The starting design is an antibody Fv against a Type I restriction enzyme R protein N-terminal domain-containing protein from Cyanophyceae.

Target: MSTYVSLTSEMARREFLITPVLMELIHYTQVKIKVGYSLKINEQLKGELDYFLQTKTQFLVIEAKNADLQRGFTQLAVELIAVEKAEFANYSLLYGAVSMGNIWQFAVLDTQQKRVIQDTNIYRVPADLTELLQIMVGILEG

Starting design: VH: QVQLQESGPGLVKPSQTLSLTCSFSGFSPKILVYAEGWIRQPSGKGLEWLAYIYRKGRTKYNPSLKSRLTISKDTSKNQVSLKITSVTAADTAVYFCARREVGGSEYWGQGTLVTVSS VL: DIQMTQSTSSLSASVGDRVTITCRASQRINTLLAWYQQKPGKAVKLLIYYASTLQSGVPSRFSGSGSGTDYTLTISSLQQEDFATYFCQQYFDYPFTFGQGTKLEIK

Here is the predicted structure of the unmutated complex.
Amino acid sequence: MSTYVSLTSEMARREFLITPVLMELIHYTQVKIKVGYSLKINEQLKGELDYFLQTKTQFLVIEAKNADLQRGFTQLAVELIAVEKAEFANYSLLYGAVSMGNIWQFAVLDTQQKRVIQDTNIYRVPADLTELLQIMVGILEG
Amino acid sequence: QVQLQESGPGLVKPSQTLSLTCSFSGFSPKILVYAEGWIRQPSGKGLEWLAYIYRKGRTKYNPSLKSRLTISKDTSKNQVSLKITSVTAADTAVYFCARREVGGSEYWGQGTLVTVSS
Amino acid sequence: DIQMTQSTSSLSASVGDRVTITCRASQRINTLLAWYQQKPGKAVKLLIYYASTLQSGVPSRFSGSGSGTDYTLTISSLQQEDFATYFCQQYFDYPFTFGQGTKLEIK
Repeated sequence: MSTYVSLTSEMARREFLITPVLMELIHYTQVKIKVGYSLKINEQLKGELDYFLQTKTQFLVIEAKNADLQRGFTQLAVELIAVEKAEFANYSLLYGAVSMGNIWQFAVLDTQQKRVIQDTNIYRVPADLTELLQIMVGILEG
Repeated sequence: QVQLQESGPGLVKPSQTLSLTCSFSGFSPKILVYAEGWIRQPSGKGLEWLAYIYRKGRTKYNPSLKSRLTISKDTSKNQVSLKITSVTAADTAVYFCARREVGGSEYWGQGTLVTVSS
Repeated sequence: DIQMTQSTSSLSASVGDRVTITCRASQRINTLLAWYQQKPGKAVKLLIYYASTLQSGVPSRFSGSGSGTDYTLTISSLQQEDFATYFCQQYFDYPFTFGQGTKLEIK
């Protein structure tokens, strides 16, 4: 029997679903991808970003989840606020996404209104992969 | 309205350098995820991918032709060029330019025959 | 390199037939597979990408399926214009490689 991988764990989704999207992305833009990026604002406020994508001018935070986009959105919102407070501040909009690998949804922190806005569109992989990558490149070259 | 048009020498002598140019026109500047490049087909045989160059200049080559390939892009002319050094009869083929927009190669030129012969 | 194998080099069929063309990858390619149609004197045409997604403008009688290493192209009711050579291609990893082709001929 050939080997198969359960796609219910967050680690399996990272390796087999999310990573291929990110490897395709590197062909289209000069992005640096940091996995498990540690973010520390002070001794009481620190965390780890699943994926932190950076170009010279922009970045994108990706939160990986195995089941629950809404719980992923909540965690992403906290992460974007932390990024705003870190050395990466001075953006009016900070972009992020929640991904289960096969399903992606974007969000943005409006730093002036101090509000996280979830995009209602859901992007599916592989069906929406071209549009997903187009959006990610647009953010990162923005 | 979209056009891909190959230009090539037709006949090249063994050991010389084969040079090809493809003009790309009619594509939306809003499309950011694409690569342009070359695929060849020897007579009566299969297709062989040769190289892509991405919008920002990143290149990928088929290692089966080792270091004989060079792909380059002239953005002012919307042209992509391929050079193959030290050609032999095995390089005789129809050469297609192609454009990839994430899926397969969505757009192909009509092809240009290049014959390597004394 | 990922080798793509189309075990059938030539296939004869009649108008109206259901035709299946197979393609096998030497390793798992995660559905990153395309199908192309080639006719003499014509530009190569993309039919299917992501193993099963129909390219815009391609007739619905074409469909693709498969996962892992085994993939198929199906033409549900063959038309006169479908007699051509069909290639699969993986774009999972460089170099992107093609199958040898399957020529579909009139019986």

All structures and binding effects here are inferred by computation, not observed. Numbering runs sequentially along each chain rather than following an antibody scheme.

The Fv sits on a mostly helical surface. In CDR-H1, VH K30, L32 and V33 hydrogen-bond through their backbones to target Q134. VH Y54 lies against target H27 and Y28, while VH R55 and R100 form salt bridges with target E141 and E24, respectively. VH V102 and VL Y50 both reach target L129. Each candidate is compared with the working design, the best so far.

## VL Y50K

VL Y50 in CDR-L2 rests on target P126 and L129. What happens with lysine there?

Prediction: The modelled interaction gets much weaker. No reliable pose emerges, so the new contacts are unknown, but a charge probably suits this nonpolar patch poorly.

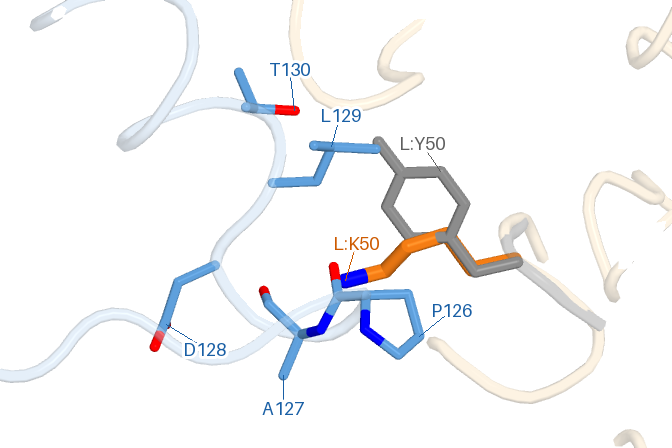
VL Y50K overlaid on the earlier pose, with the old side chain gray, the new one orange and target residues P126 to T130 blue. Throughout, dashed lines are the polar contacts of just the one model drawn; the text counts only contacts that most of the models share.

## VL T31I

VL T31 in CDR-L1 has no consistent contact with the target. What does isoleucine do?

Prediction: The substitution is predicted to stabilize the complex and is kept. VL I31 packs against target F16 and P20, likely burying nonpolar helix surface. VL T53 replaces VL Y50 against target P126, and VH R58 loses its hydrogen bond to the target I26 backbone.

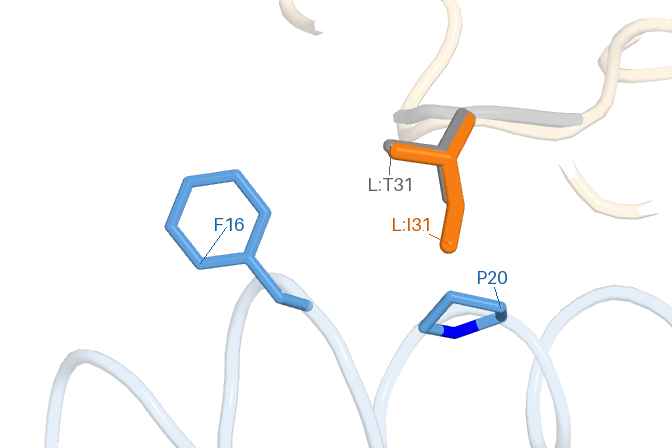
VL T31I by target F16 and P20, with the old binder overlaid on the new pose.

## VL I31N

What if VL I31, now against target F16 and P20, becomes asparagine?

Prediction: This candidate is expected to be a far weaker binder, so isoleucine stays. Its pose is uncertain, but polar asparagine and threonine both trail isoleucine, suggesting a preference for hydrophobic side chains.

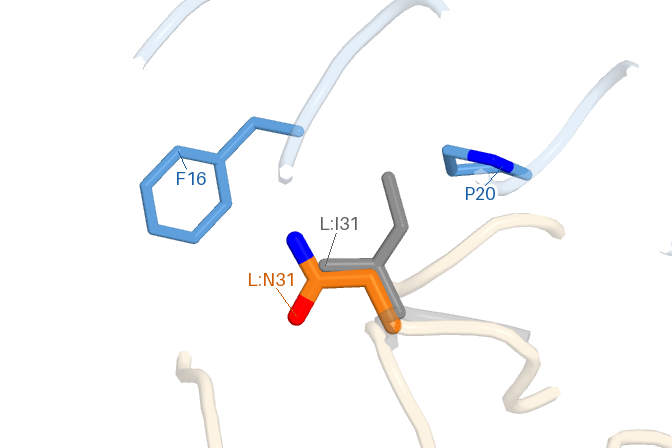
VL I31N overlaid on the earlier pose, by target F16 and P20.

## VL N30S

VL N30 in CDR-L1 only grazes target E15, T19 and P20. How does serine compare?

Prediction: Predicted binding is stronger, and serine joins the working design. It brushes the same residues, while VH V102 stops packing against target T130. These contacts do not explain the gain.

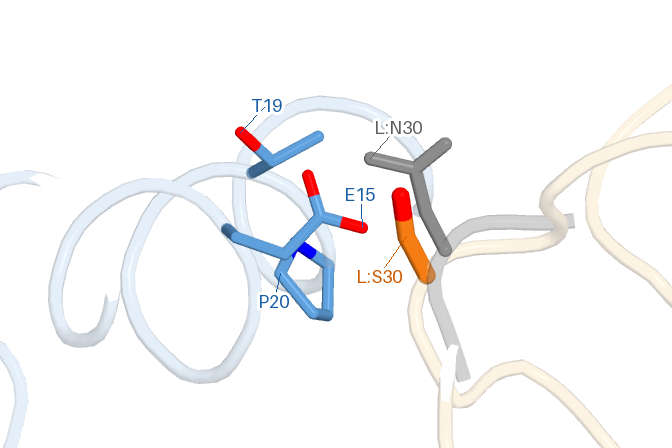
VL N30S near target E15, T19 and P20.

## VH G103H and VL F92Y

VH G103 in CDR-H3 skims target E24, L129, T130 and L133. VL F92 in CDR-L3 lies on target M23, and its backbone hydrogen-bonds to target H27. What follows when they become histidine and tyrosine, respectively?

Prediction: The pair is predicted to destabilize the complex and is dropped. VL Y92 keeps both contacts, and VH H103 skims only target L129 and T130. VH V102 trades its backbone hydrogen bond to target T130 for packing. Replacing glycine may constrain the loop, but neither substitution can be singled out.

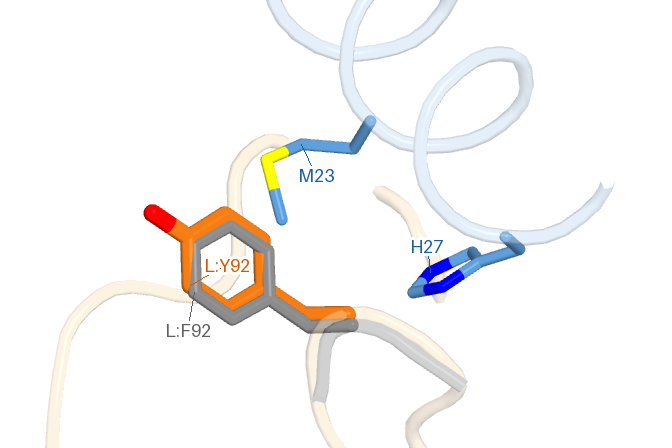
VL F92Y beside target M23 and H27.

## VL L32Y

VL L32 in CDR-L1 nestles against target P20, M23 and E24. How does tyrosine fare?

Prediction: Predicted binding is much weaker, and leucine remains. Of those three contacts, VL Y32 keeps only target P20, and the pose shifts. Among other rearrangements, VH R58 moves its hydrogen bond from the backbone of target H27 to that of I26. The ring is probably too bulky here.

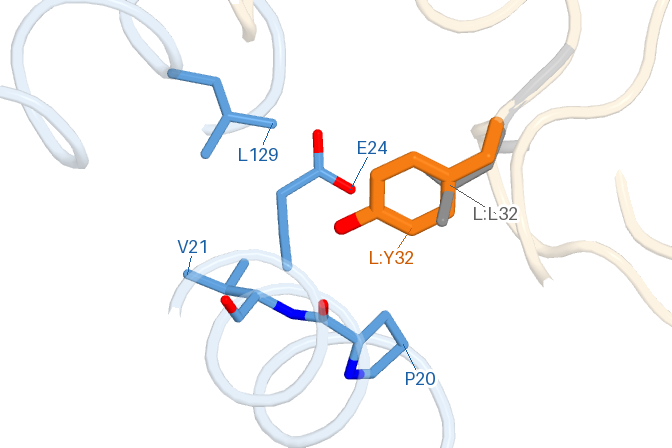
VL L32Y by target P20, V21, E24 and L129, with the old binder overlaid on the new pose.

## VH K56D

VH K56 in CDR-H2 lies against target E141. What is the effect of aspartate?

Prediction: The substitution is predicted to destabilize the complex severely and is discarded. The Fv cannot be placed with confidence, though repulsion between the aspartate and target E141 is a plausible cause.

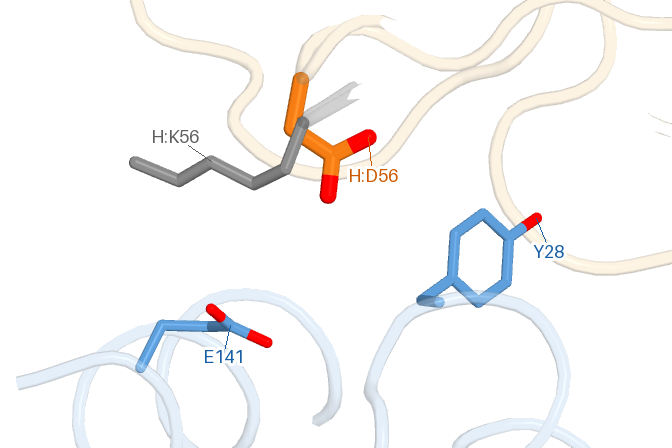
VH K56D near target Y28 and E141.

## VH L32Y and VL Y50L

The backbone of VH L32 hydrogen-bonds to target Q134, and VL Y50 now rests on target P20 and L129. What if the first becomes tyrosine and the second leucine?

Prediction: The modelled interaction gets stronger, and both substitutions carry forward. VH Y32 keeps the bond, adds another to the target Q134 backbone and packs against that residue. VL L50 only brushes target P20, P126 and L129. VH R100 and E101 gain hydrogen bonds to target Y28, while losses include the salt bridge from VH R55 to target E141. Closer engagement of Q134 may help, but the two effects cannot be separated.

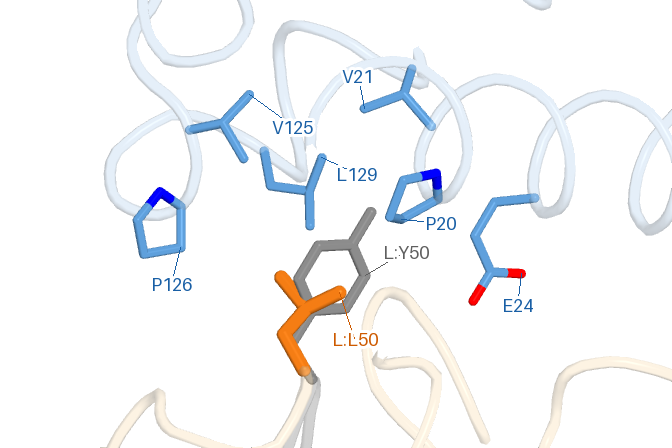
VL Y50L among target P20, V21, E24, V125, P126 and L129.

## VL L32F and VL T53N

VL L32 contacts target P20, M23 and E24, and VL T53 in CDR-L2 sits on target P126. What do phenylalanine and asparagine, respectively, bring?

Prediction: The candidate is expected to be a much weaker binder, and neither substitution is kept. It has no dependable pose. Crowding by a ring at VL 32 would match the tyrosine result, although VL T53N may also contribute.

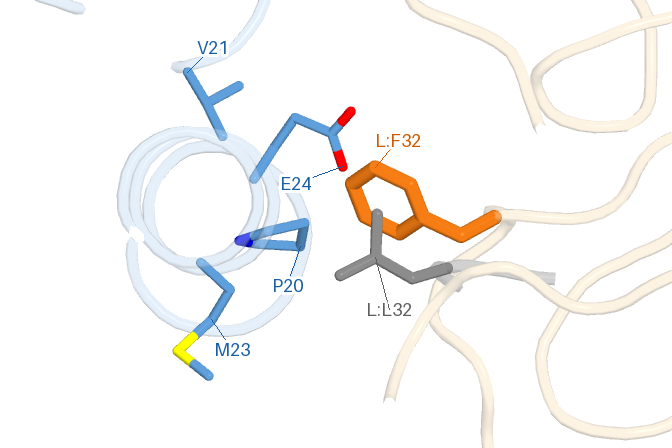
VL L32F near target P20, V21, M23 and E24.

## VL F92G

VL F92 covers target M23 and hydrogen-bonds through its backbone to target H27. What happens with glycine?

Prediction: The modelled interaction gets weaker, so phenylalanine stays. The backbone bond survives, but the contact with target M23 disappears. That lost hydrophobic packing likely outweighs the restored salt bridge between VH R55 and target E141.

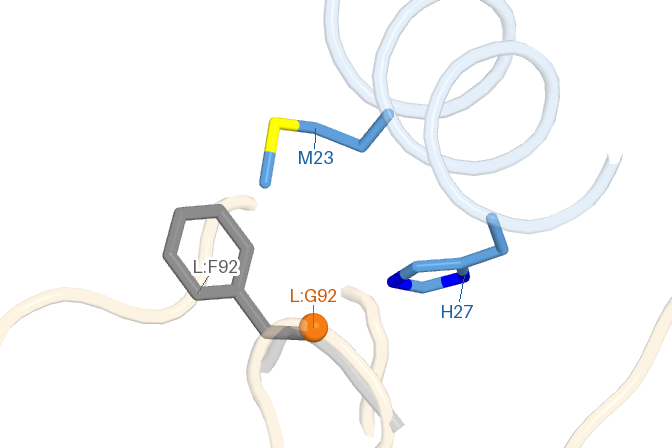
VL F92G beside target M23 and H27.

## VH R58Q

VH R58 in CDR-H2 hydrogen-bonds to the target H27 backbone. How does glutamine compare?

Prediction: Predicted binding is about the same, and the working design keeps arginine. VH Q58 merely grazes target Y28 and Q30, while VH R55 regains its salt bridge with target E141. The lost bond may be minor, or offset by that bridge.

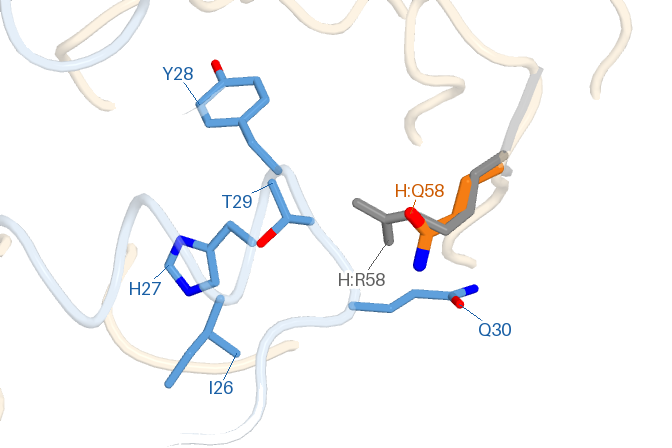
VH R58Q alongside target I26 to Q30.

## VH E101T

The backbone of VH E101 in CDR-H3 hydrogen-bonds to target Y28. What does threonine do here?

Prediction: The modelled interaction is essentially unchanged, and glutamate stays. VH T101 makes the same backbone bond, which probably explains why the swap matters little.

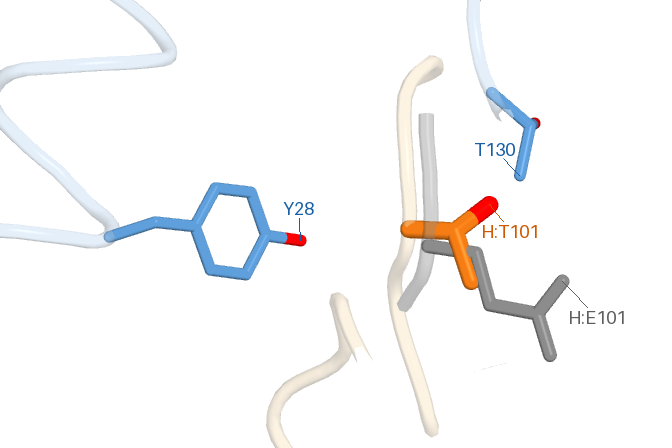
VH E101T near target Y28 and T130.

## VH I31H

VH I31 in CDR-H1 lightly touches target T130 and Q134. What if it becomes histidine?

Prediction: The candidate is expected to bind about equally well and is not adopted. Histidine makes the same glancing contacts, suggesting a peripheral side chain.

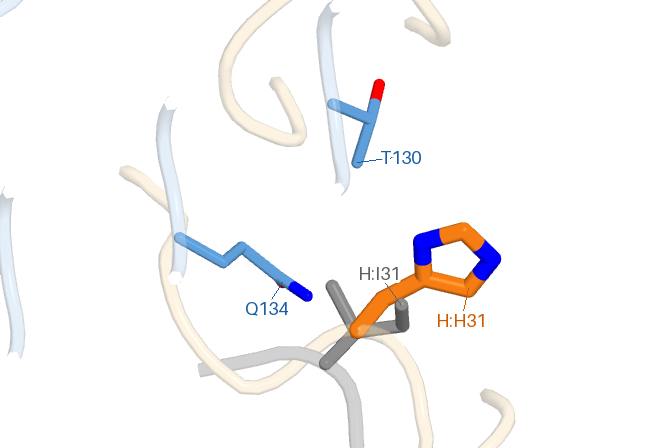
VH I31H near target T130 and Q134.

## VH Y54F

VH Y54 in CDR-H2 leans on target H27 and Y28. How does phenylalanine fare?

Prediction: Predicted stability holds roughly level, and tyrosine remains. VH F54 keeps both contacts, so the hydroxyl appears dispensable. Elsewhere, VH V102 gains contacts while VH V33, K56 and E101 lose some.

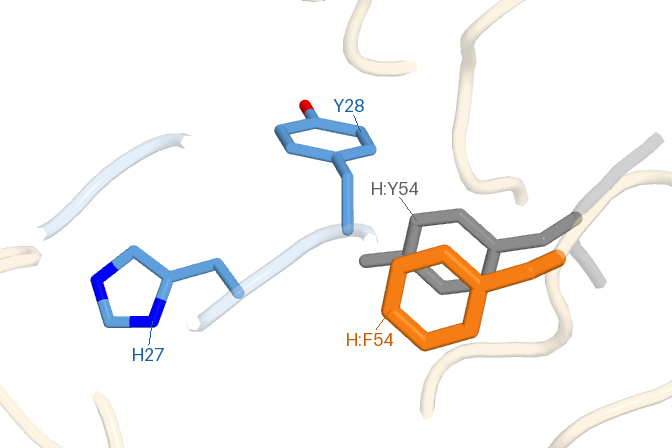
VH Y54F beside target H27 and Y28.

## VL Y91L

VL Y91 in CDR-L3 packs against target E24, and its backbone hydrogen-bonds to target H27. What is the effect of leucine?

Prediction: Predicted binding is far weaker, so tyrosine is retained. VL L91 keeps the backbone bond but loses the packing on target E24. VH Y32 reaches target G138, but VH R100 loses its backbone bond to target Y28 and VH V102 leaves target L133. The tyrosine may both cover E24 and help position CDR-H3.

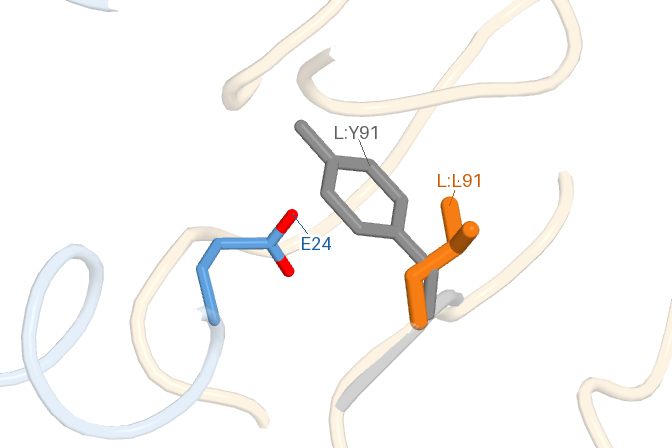
VL Y91L beside target E24.

## The final design

The best design combines VH L32Y with VL N30S, T31I and Y50L. It is expected to be a much stronger binder than the start, and its interface is modelled with confidence.

Final design: VH: QVQLQESGPGLVKPSQTLSLTCSFSGFSPKIYVYAEGWIRQPSGKGLEWLAYIYRKGRTKYNPSLKSRLTISKDTSKNQVSLKITSVTAADTAVYFCARREVGGSEYWGQGTLVTVSS VL: DIQMTQSTSSLSASVGDRVTITCRASQRISILLAWYQQKPGKAVKLLIYLASTLQSGVPSRFSGSGSGTDYTLTISSLQQEDFATYFCQQYFDYPFTFGQGTKLEIK

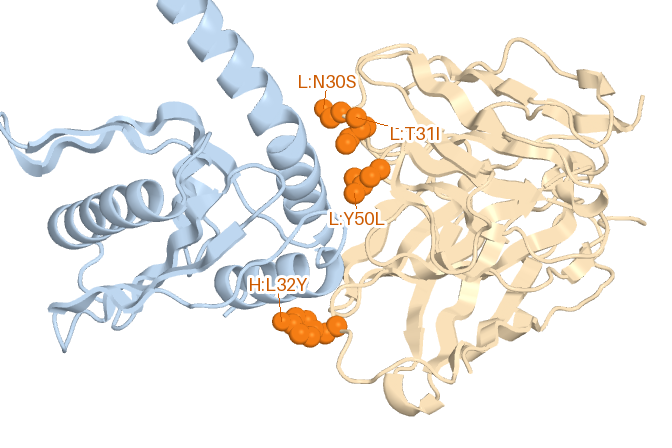
The final complex, with the target pale blue, the binder pale orange and the substituted side chains as orange spheres.

## What does this target want from a binder?

The predictions favor hydrophobic side chains along target F16, P20 and M23: isoleucine at VL 31, leucine at VL 32 and phenylalanine at VL 92. They also favor tyrosine at VL 91 against target E24, lysine at VH 56 by target E141 and, for unclear reasons, serine at VL 30. VH Y32 and VL L50 are favored as a pair.

In the model, VH K30, Y32 and V33 hold target Q134, VH R100 links target E24 and Y28, and either tyrosine or phenylalanine at VH 54 covers target H27 and Y28. VH 31, 58 and 101 tolerate the substitutions tried.

The predictions argue against lysine at VL 50, a negative charge at VH 56, a polar residue at VL 31, a bulky ring at VL 32, and removing the ring at VL 91 or 92.